The target is a serine protease inhibitor from Coprinopsis cinerea.

Here is its sequence: MTIPSGTYVITSKVNDLHVGRPLTEDRSLFPKRIVVLPQDSNNTSEIFWVVEKTEEVYILKARGSPVAPHEGKLFADLVGELEHKTWFIVSQPQHGENVYTVENTSDRKGWVVPHRAEELSQVEVKPLTATDSLPPQYPATELFVFNLILDD

And here is our starting binder: NKLIEALAGGDLETLYELLEDMSDDEIIEIVQEAEITEEIFENAYNFIKEQLGDDFKQAYEDVKEAEDPKRRDRMKKEMLHQALADLKFLKKNQ

Predicted starting complex, target first:
Amino acid sequence: MTIPSGTYVITSKVNDLHVGRPLTEDRSLFPKRIVVLPQDSNNTSEIFWVVEKTEEVYILKARGSPVAPHEGKLFADLVGELEHKTWFIVSQPQHGENVYTVENTSDRKGWVVPHRAEELSQVEVKPLTATDSLPPQYPATELFVFNLILDD
Amino acid sequence: NKLIEALAGGDLETLYELLEDMSDDEIIEIVQEAEITEEIFENAYNFIKEQLGDDFKQAYEDVKEAEDPKRRDRMKKEMLHQALADLKFLKKNQ
Repeated sequence: MTIPSGTYVITSKVNDLHVGRPLTEDRSLFPKRIVVLPQDSNNTSEIFWVVEKTEEVYILKARGSPVAPHEGKLFADLVGELEHKTWFIVSQPQHGENVYTVENTSDRKGWVVPHRAEELSQVEVKPLTATDSLPPQYPATELFVFNLILDD
Repeated sequence: NKLIEALAGGDLETLYELLEDMSDDEIIEIVQEAEITEEIFENAYNFIKEQLGDDFKQAYEDVKEAEDPKRRDRMKKEMLHQALADLKFLKKNQ
């Protein structure tokens, strides 16, 4: 039920677009936005994620920077300014093969692609809205597909 | 560290030859393992400014203001990694 450490591409179930870190950024050391990337994004630096598993929690890195929540949005933390950089990656097979929620270990808030998100909209980190059913049902805005590119 | 030495020495030709053969992950790894002295960092910044203009001025100033040695080292390495990636991209698109 767990994914291994390795290199992945991640897409949103709401629109099948990659999530990642755009190349076009200012060159400050401030945290950088994690966004829904344009349909034609093909640059590996934008779409590749290094996923590191330690026991049952994960660190996810975009161009070497682990991601963390800040003010309800997802950022790459370039120089250690942000807290809460560990995640559960929870299989949701009721929604399909390789489909997951990504939930912060500190408060169980999860990645959300905003409803009707356009290209370059920032991924949000919000409470998840699963139904009370068994298994719970999640909206597509809270579901992500992880595709392994290179196993560790 | 040939990559860091080329950057700090302003040896653009050597720098481009090295970068052409490196993936982004390799650049990250090499920079993370490097010993970045203050002299190396200052020389690298001067070269970065010459090649890329003021894009890294704020990052440089933030590094100079950092007091914690571990944080300062992380900041130097992150700045140099970003600059190397930009130089690689600039060469590839000329």

None of these binders has been made or tested, so every structure and outcome is a prediction.

We begin with Asp62→Gln in the binder's helix 5, where the aspartate has no lasting contact with the target. This makes for a far better predicted binder, and we keep it. Gln62 hydrogen-bonds to the backbone of target Leu29 and lies against Leu29 and Phe30. A longer, neutral side chain probably reaches this loop more easily and better suits its oily residues.

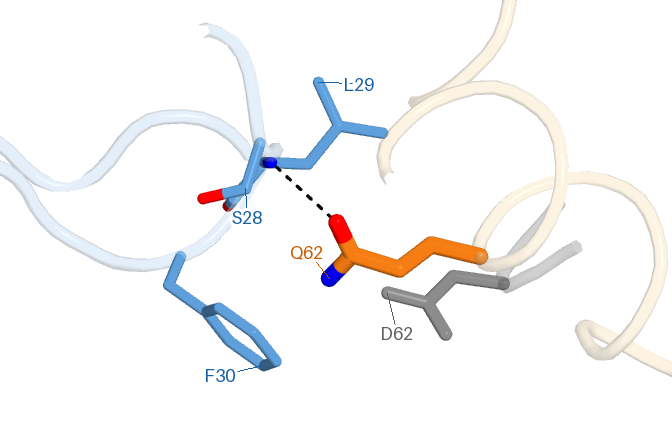
Asp62→Gln beside target Ser28, Leu29 and Phe30, with the old side chain gray, the new one orange and target residues blue. Each close-up shows one of several predicted models, with close polar atoms joined by dashes; the text goes by what most predictions agree on, which may be fewer bonds.

Next we pair Asp24→His in helix 3 with Arg74→Thr in helix 6. Asp24 has no regular partner, while Arg74 rests on target Val79, near the positive Lys85. Compared with the best design so far, the pair produces about equivalent predicted binding, and we leave it. His24 meets target Arg63, while Thr74 only grazes Val79, so gain and loss may cancel.

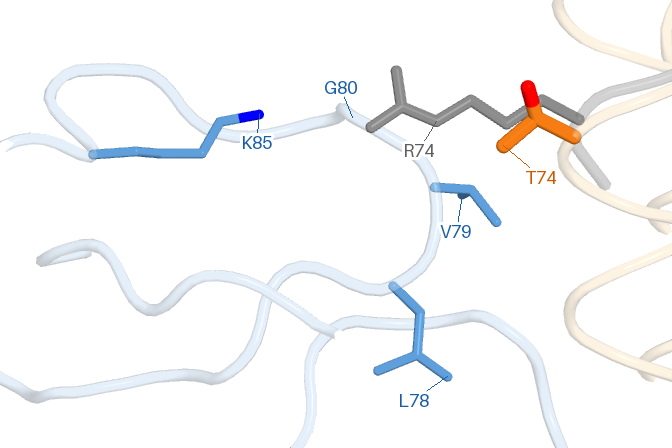
Arg74→Thr beside target Leu78, Val79, Gly80 and Lys85.

Now take Glu78→Asp and Phe89→Leu, both in helix 6. Glu78 lies against target Leu29, Leu78 and Val79, and Phe89 brushes target Leu23 and Asn43. These mutations are expected to lower affinity sharply. Asp78 loses Val79, and Leu89 finds no partner. The shorter acid may hold its charge awkwardly against the leucines, but we cannot separate the two effects.

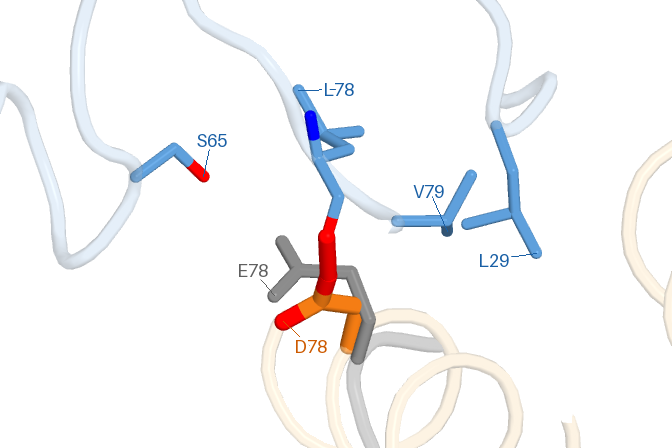
Glu78→Asp beside target Leu29, Leu78 and Val79.

What about Glu78→Trp alone, at that same nonpolar patch? Predicted affinity turns out lower. Trp78 touches target Gly64 and Val79 and hydrogen-bonds to the Leu78 backbone, but gives up Leu29. Perhaps the ring is too bulky to settle where glutamate sits.

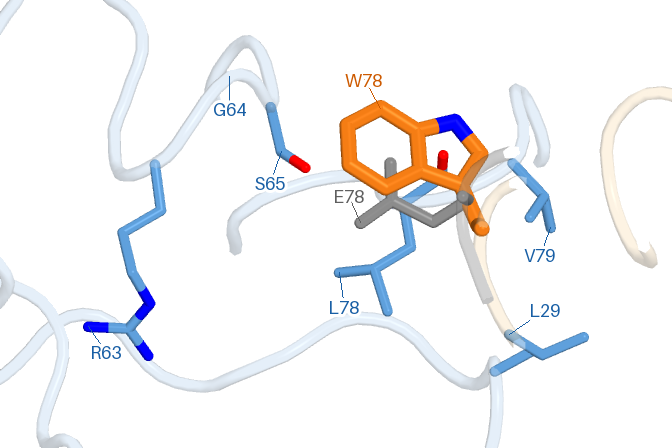
Glu78→Trp beside target Leu29, Gly64, Leu78 and Val79.

In helix 5, Asp55→Phe replaces a residue that only skims target Arg27. This makes for a far worse binder in the prediction. The ring does lie against Arg27, but removing a negative charge near that arginine may cost more than the contact returns.

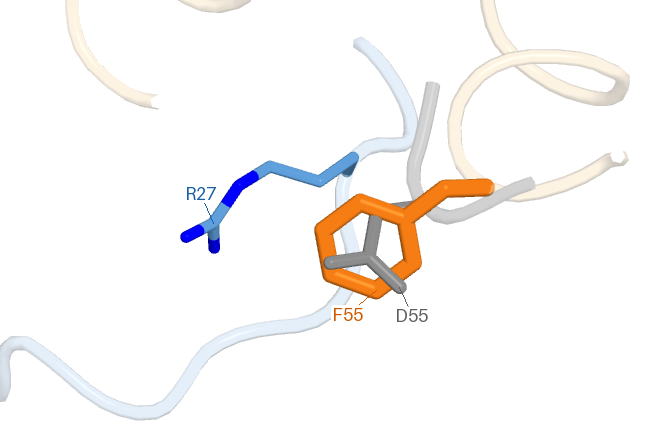
Asp55→Phe beside target Arg27.

Our next mutant combines Ile28→Lys with Glu78→Ala. Ile28, in helix 3, grazes target Arg63 and Gly64, while Glu78 meets target Leu29, Leu78 and Val79. Compared with the best design so far, the pair produces tighter predicted binding, and we keep both. Lys28 hydrogen-bonds to the Gly64 backbone, binder Asp24 and Asp25 gain contacts, and Ala78 retains only Leu78. Better anchoring of helix 3 could help, as could removing a charge from the nonpolar patch.

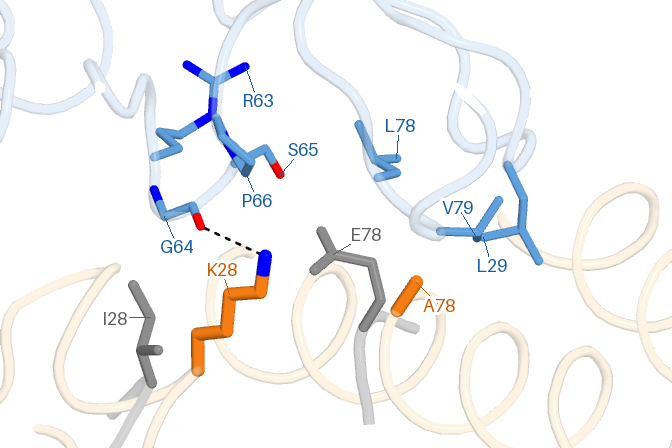
Glu78→Ala and Ile28→Lys beside target Leu29, Arg63, Gly64, Leu78 and Val79.

Arg71→Glu reverses a charge in helix 6, where the arginine forms a salt bridge with target Glu81. It is expected to leave affinity roughly intact, and we stay with arginine. Glu71 has no stable contact, which suggests that the bridge contributes little, as is common for charge pairs exposed to water.

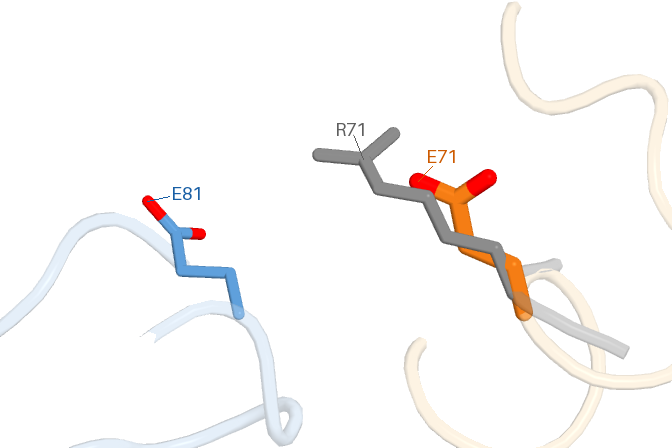
Arg71→Glu beside target Glu81.

Now consider Gln62→Phe with Gln82→Trp. Gln62 bonds to the backbone of target Leu29, while Gln82, in helix 6, bonds to that of target Ser28 and touches Leu78. Computed affinity turns out much lower. Phe62 still meets Leu29 and Phe30, and Trp82 spreads across target Arg27, Leu29, Lys32 and Leu78. Both glutamines' hydrogen bonds are gone, however, and added bulk apparently cannot replace them.

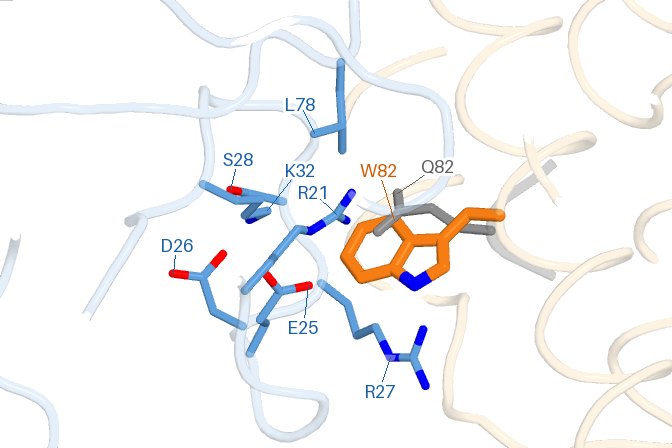
Gln82→Trp beside target Arg27, Ser28, Lys32 and Leu78.

Then we have Asp24→Asn with Ala59→Thr. Asp24 now hydrogen-bonds to target Ser45 and touches Arg63, while Ala59, in helix 5, nestles against target Ser28 and Leu29. The pair makes for a far worse predicted binder. Asn24 loses Ser45, and although Thr59 bonds to the target's Arg27 backbone, binder Gln82 loses its bond to Ser28. The branched threonine may be crowding this loop.

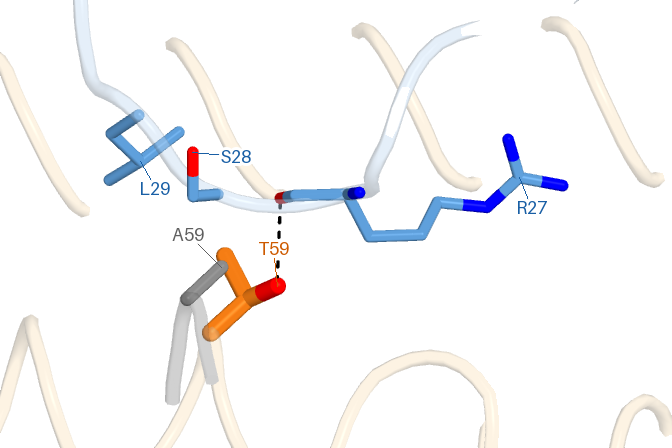
Ala59→Thr beside target Arg27, Ser28 and Leu29.

Lys70→Glu changes a helix 6 residue with no persistent target contact. Compared with the best design so far, it produces essentially equivalent modelled binding and is not kept. The glutamate finds no partner either, which is probably why its charge matters so little.

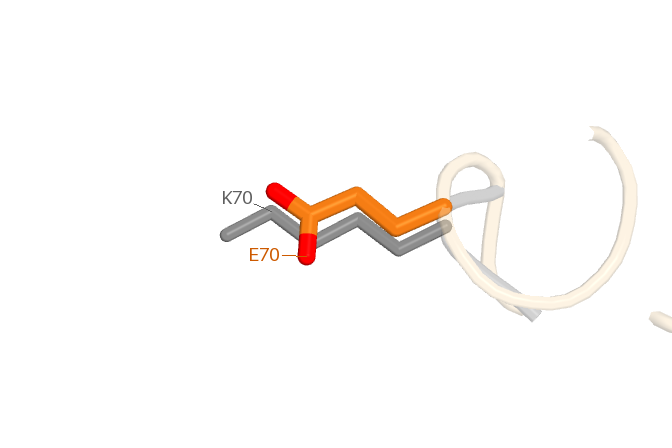
Lys70→Glu, with no target residue near enough to draw.

Next come Asp25→Glu and Gln62→Ile. Asp25, in helix 3, touches target Val50 and bonds to the Gly64 backbone, while Gln62 holds target Leu29 and Phe30. These mutations are expected to lower affinity greatly. Glu25 forms a salt bridge with target Lys61 but approaches the negative Glu52, and Ile62 loses hold of the loop. Either change could be responsible.

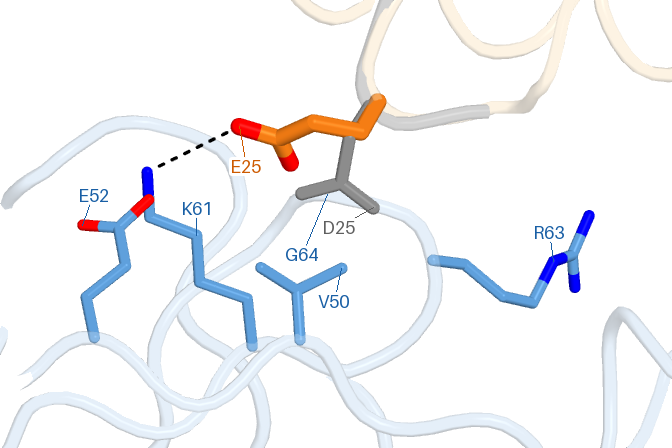
Asp25→Glu beside target Val50, Glu52, Lys61 and Gly64.

In helix 6, Met79→Leu and His81→Tyr replace residues that just brush target Leu29 and Arg63, respectively. Predicted affinity turns out lower. The new side chains make the same faint contacts, so these do not explain the result, although binder Asp24 and Asp25 lose contacts elsewhere.

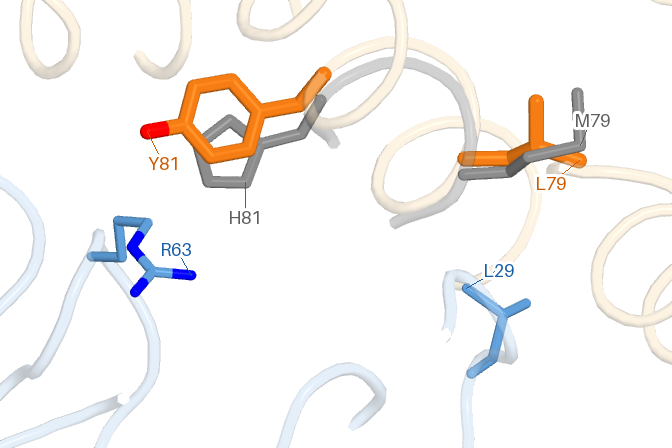
His81→Tyr and Met79→Leu beside target Leu29 and Arg63.

With Gln62→Met and Gln82→Asp, we return to the glutamines that bond to the backbone of target Leu29 and Ser28. The pair makes for a much worse computed binder. Met62 still lies against Leu29 and Phe30, while Asp82 scarcely reaches target Leu78. Neither keeps its hydrogen bond, again suggesting that nonpolar contact alone is insufficient here.

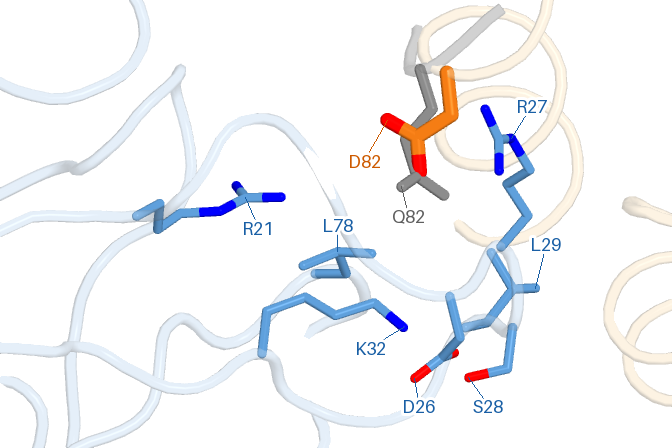
Gln82→Asp beside target Arg27, Ser28, Leu29 and Leu78.

Now take Arg74→Asn with Phe89→Arg. At this stage, Arg74 bonds to the backbone of target Val79, and Phe89 rests on target Leu23. Compared with the best design so far, this mutant produces tighter predicted binding, and we keep both mutations. Asn74 only skims Val79. Arg89 retains Leu23 and hydrogen-bonds to target Ser45 in place of binder Asp24. That combination may outweigh its closeness to the positive target Arg63, though neither mutation is tried alone.

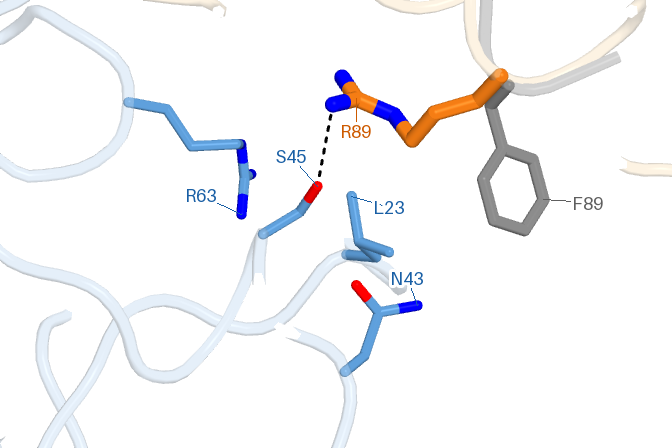
Phe89→Arg beside target Leu23, Asn43, Ser45 and Arg63.

Consider Asp24→Trp with Gln58→Leu. Asp24 now forms a salt bridge with target Arg63, and Gln58, in helix 5, touches target Ser28. The pair is expected to lower affinity. Both replacements still touch those partners, but the salt bridge disappears, along with the hydrogen bonds from binder Asp25 and Arg89. Those polar losses are a plausible cause.

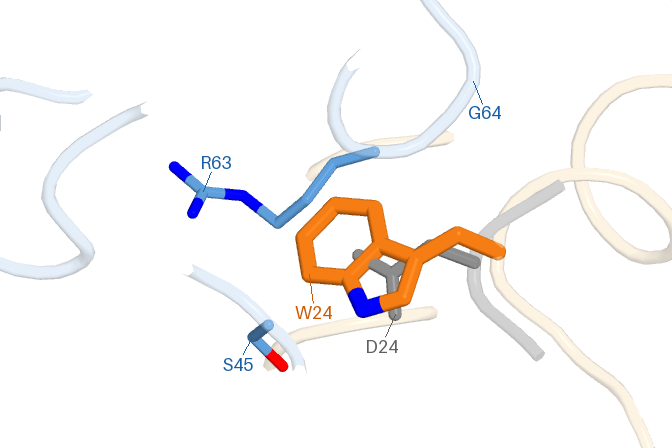
Asp24→Trp beside target Ser45, Arg63 and Gly64.

So our best design overall carries Ile28→Lys, Asp62→Gln, Arg74→Asn, Glu78→Ala and Phe89→Arg, and is predicted to bind far better than the start.

Here is its sequence: NKLIEALAGGDLETLYELLEDMSDDEIKEIVQEAEITEEIFENAYNFIKEQLGDDFKQAYEQVKEAEDPKRRDNMKKAMLHQALADLKRLKKNQ

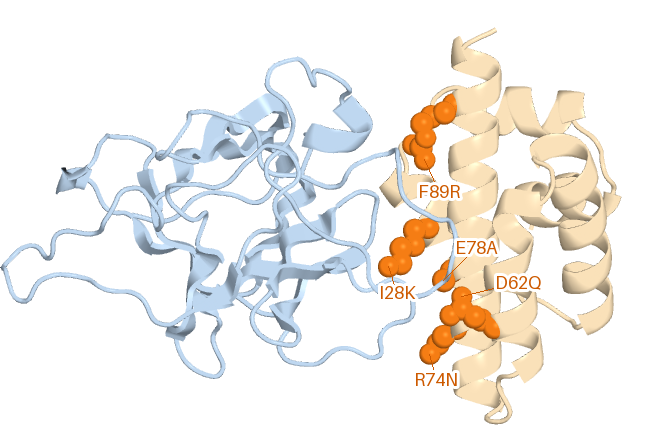
The whole final complex, with the target pale blue, the binder pale orange and side chains that differ from the start as orange spheres.

What, then, does this target want? Above all, the predictions favor a close fit to its loop from Arg27 to Phe30, with hydrogen bonds to the backbone. Glutamine at binder position 62 has the clearest support. Paired mutations also point to glutamine at 82 and a small alanine at 59, while binder Asp55 and Asp86 supply negative charge near target Arg27.

Elsewhere, the favored binder sets Met75 and a small, neutral Ala78 against the target's nonpolar patch. Its Asp25 and Lys28 bond to target Gly64, its Asp24 pairs with target Arg63, and its Arg89 reaches target Leu23 and Ser45, although their separate contributions remain uncertain. Binder positions 70 and 71 tolerate charge reversal. The predictions argue against large rings at 55 or 78, and against trading the binder's hydrogen-bonding glutamines for nonpolar bulk.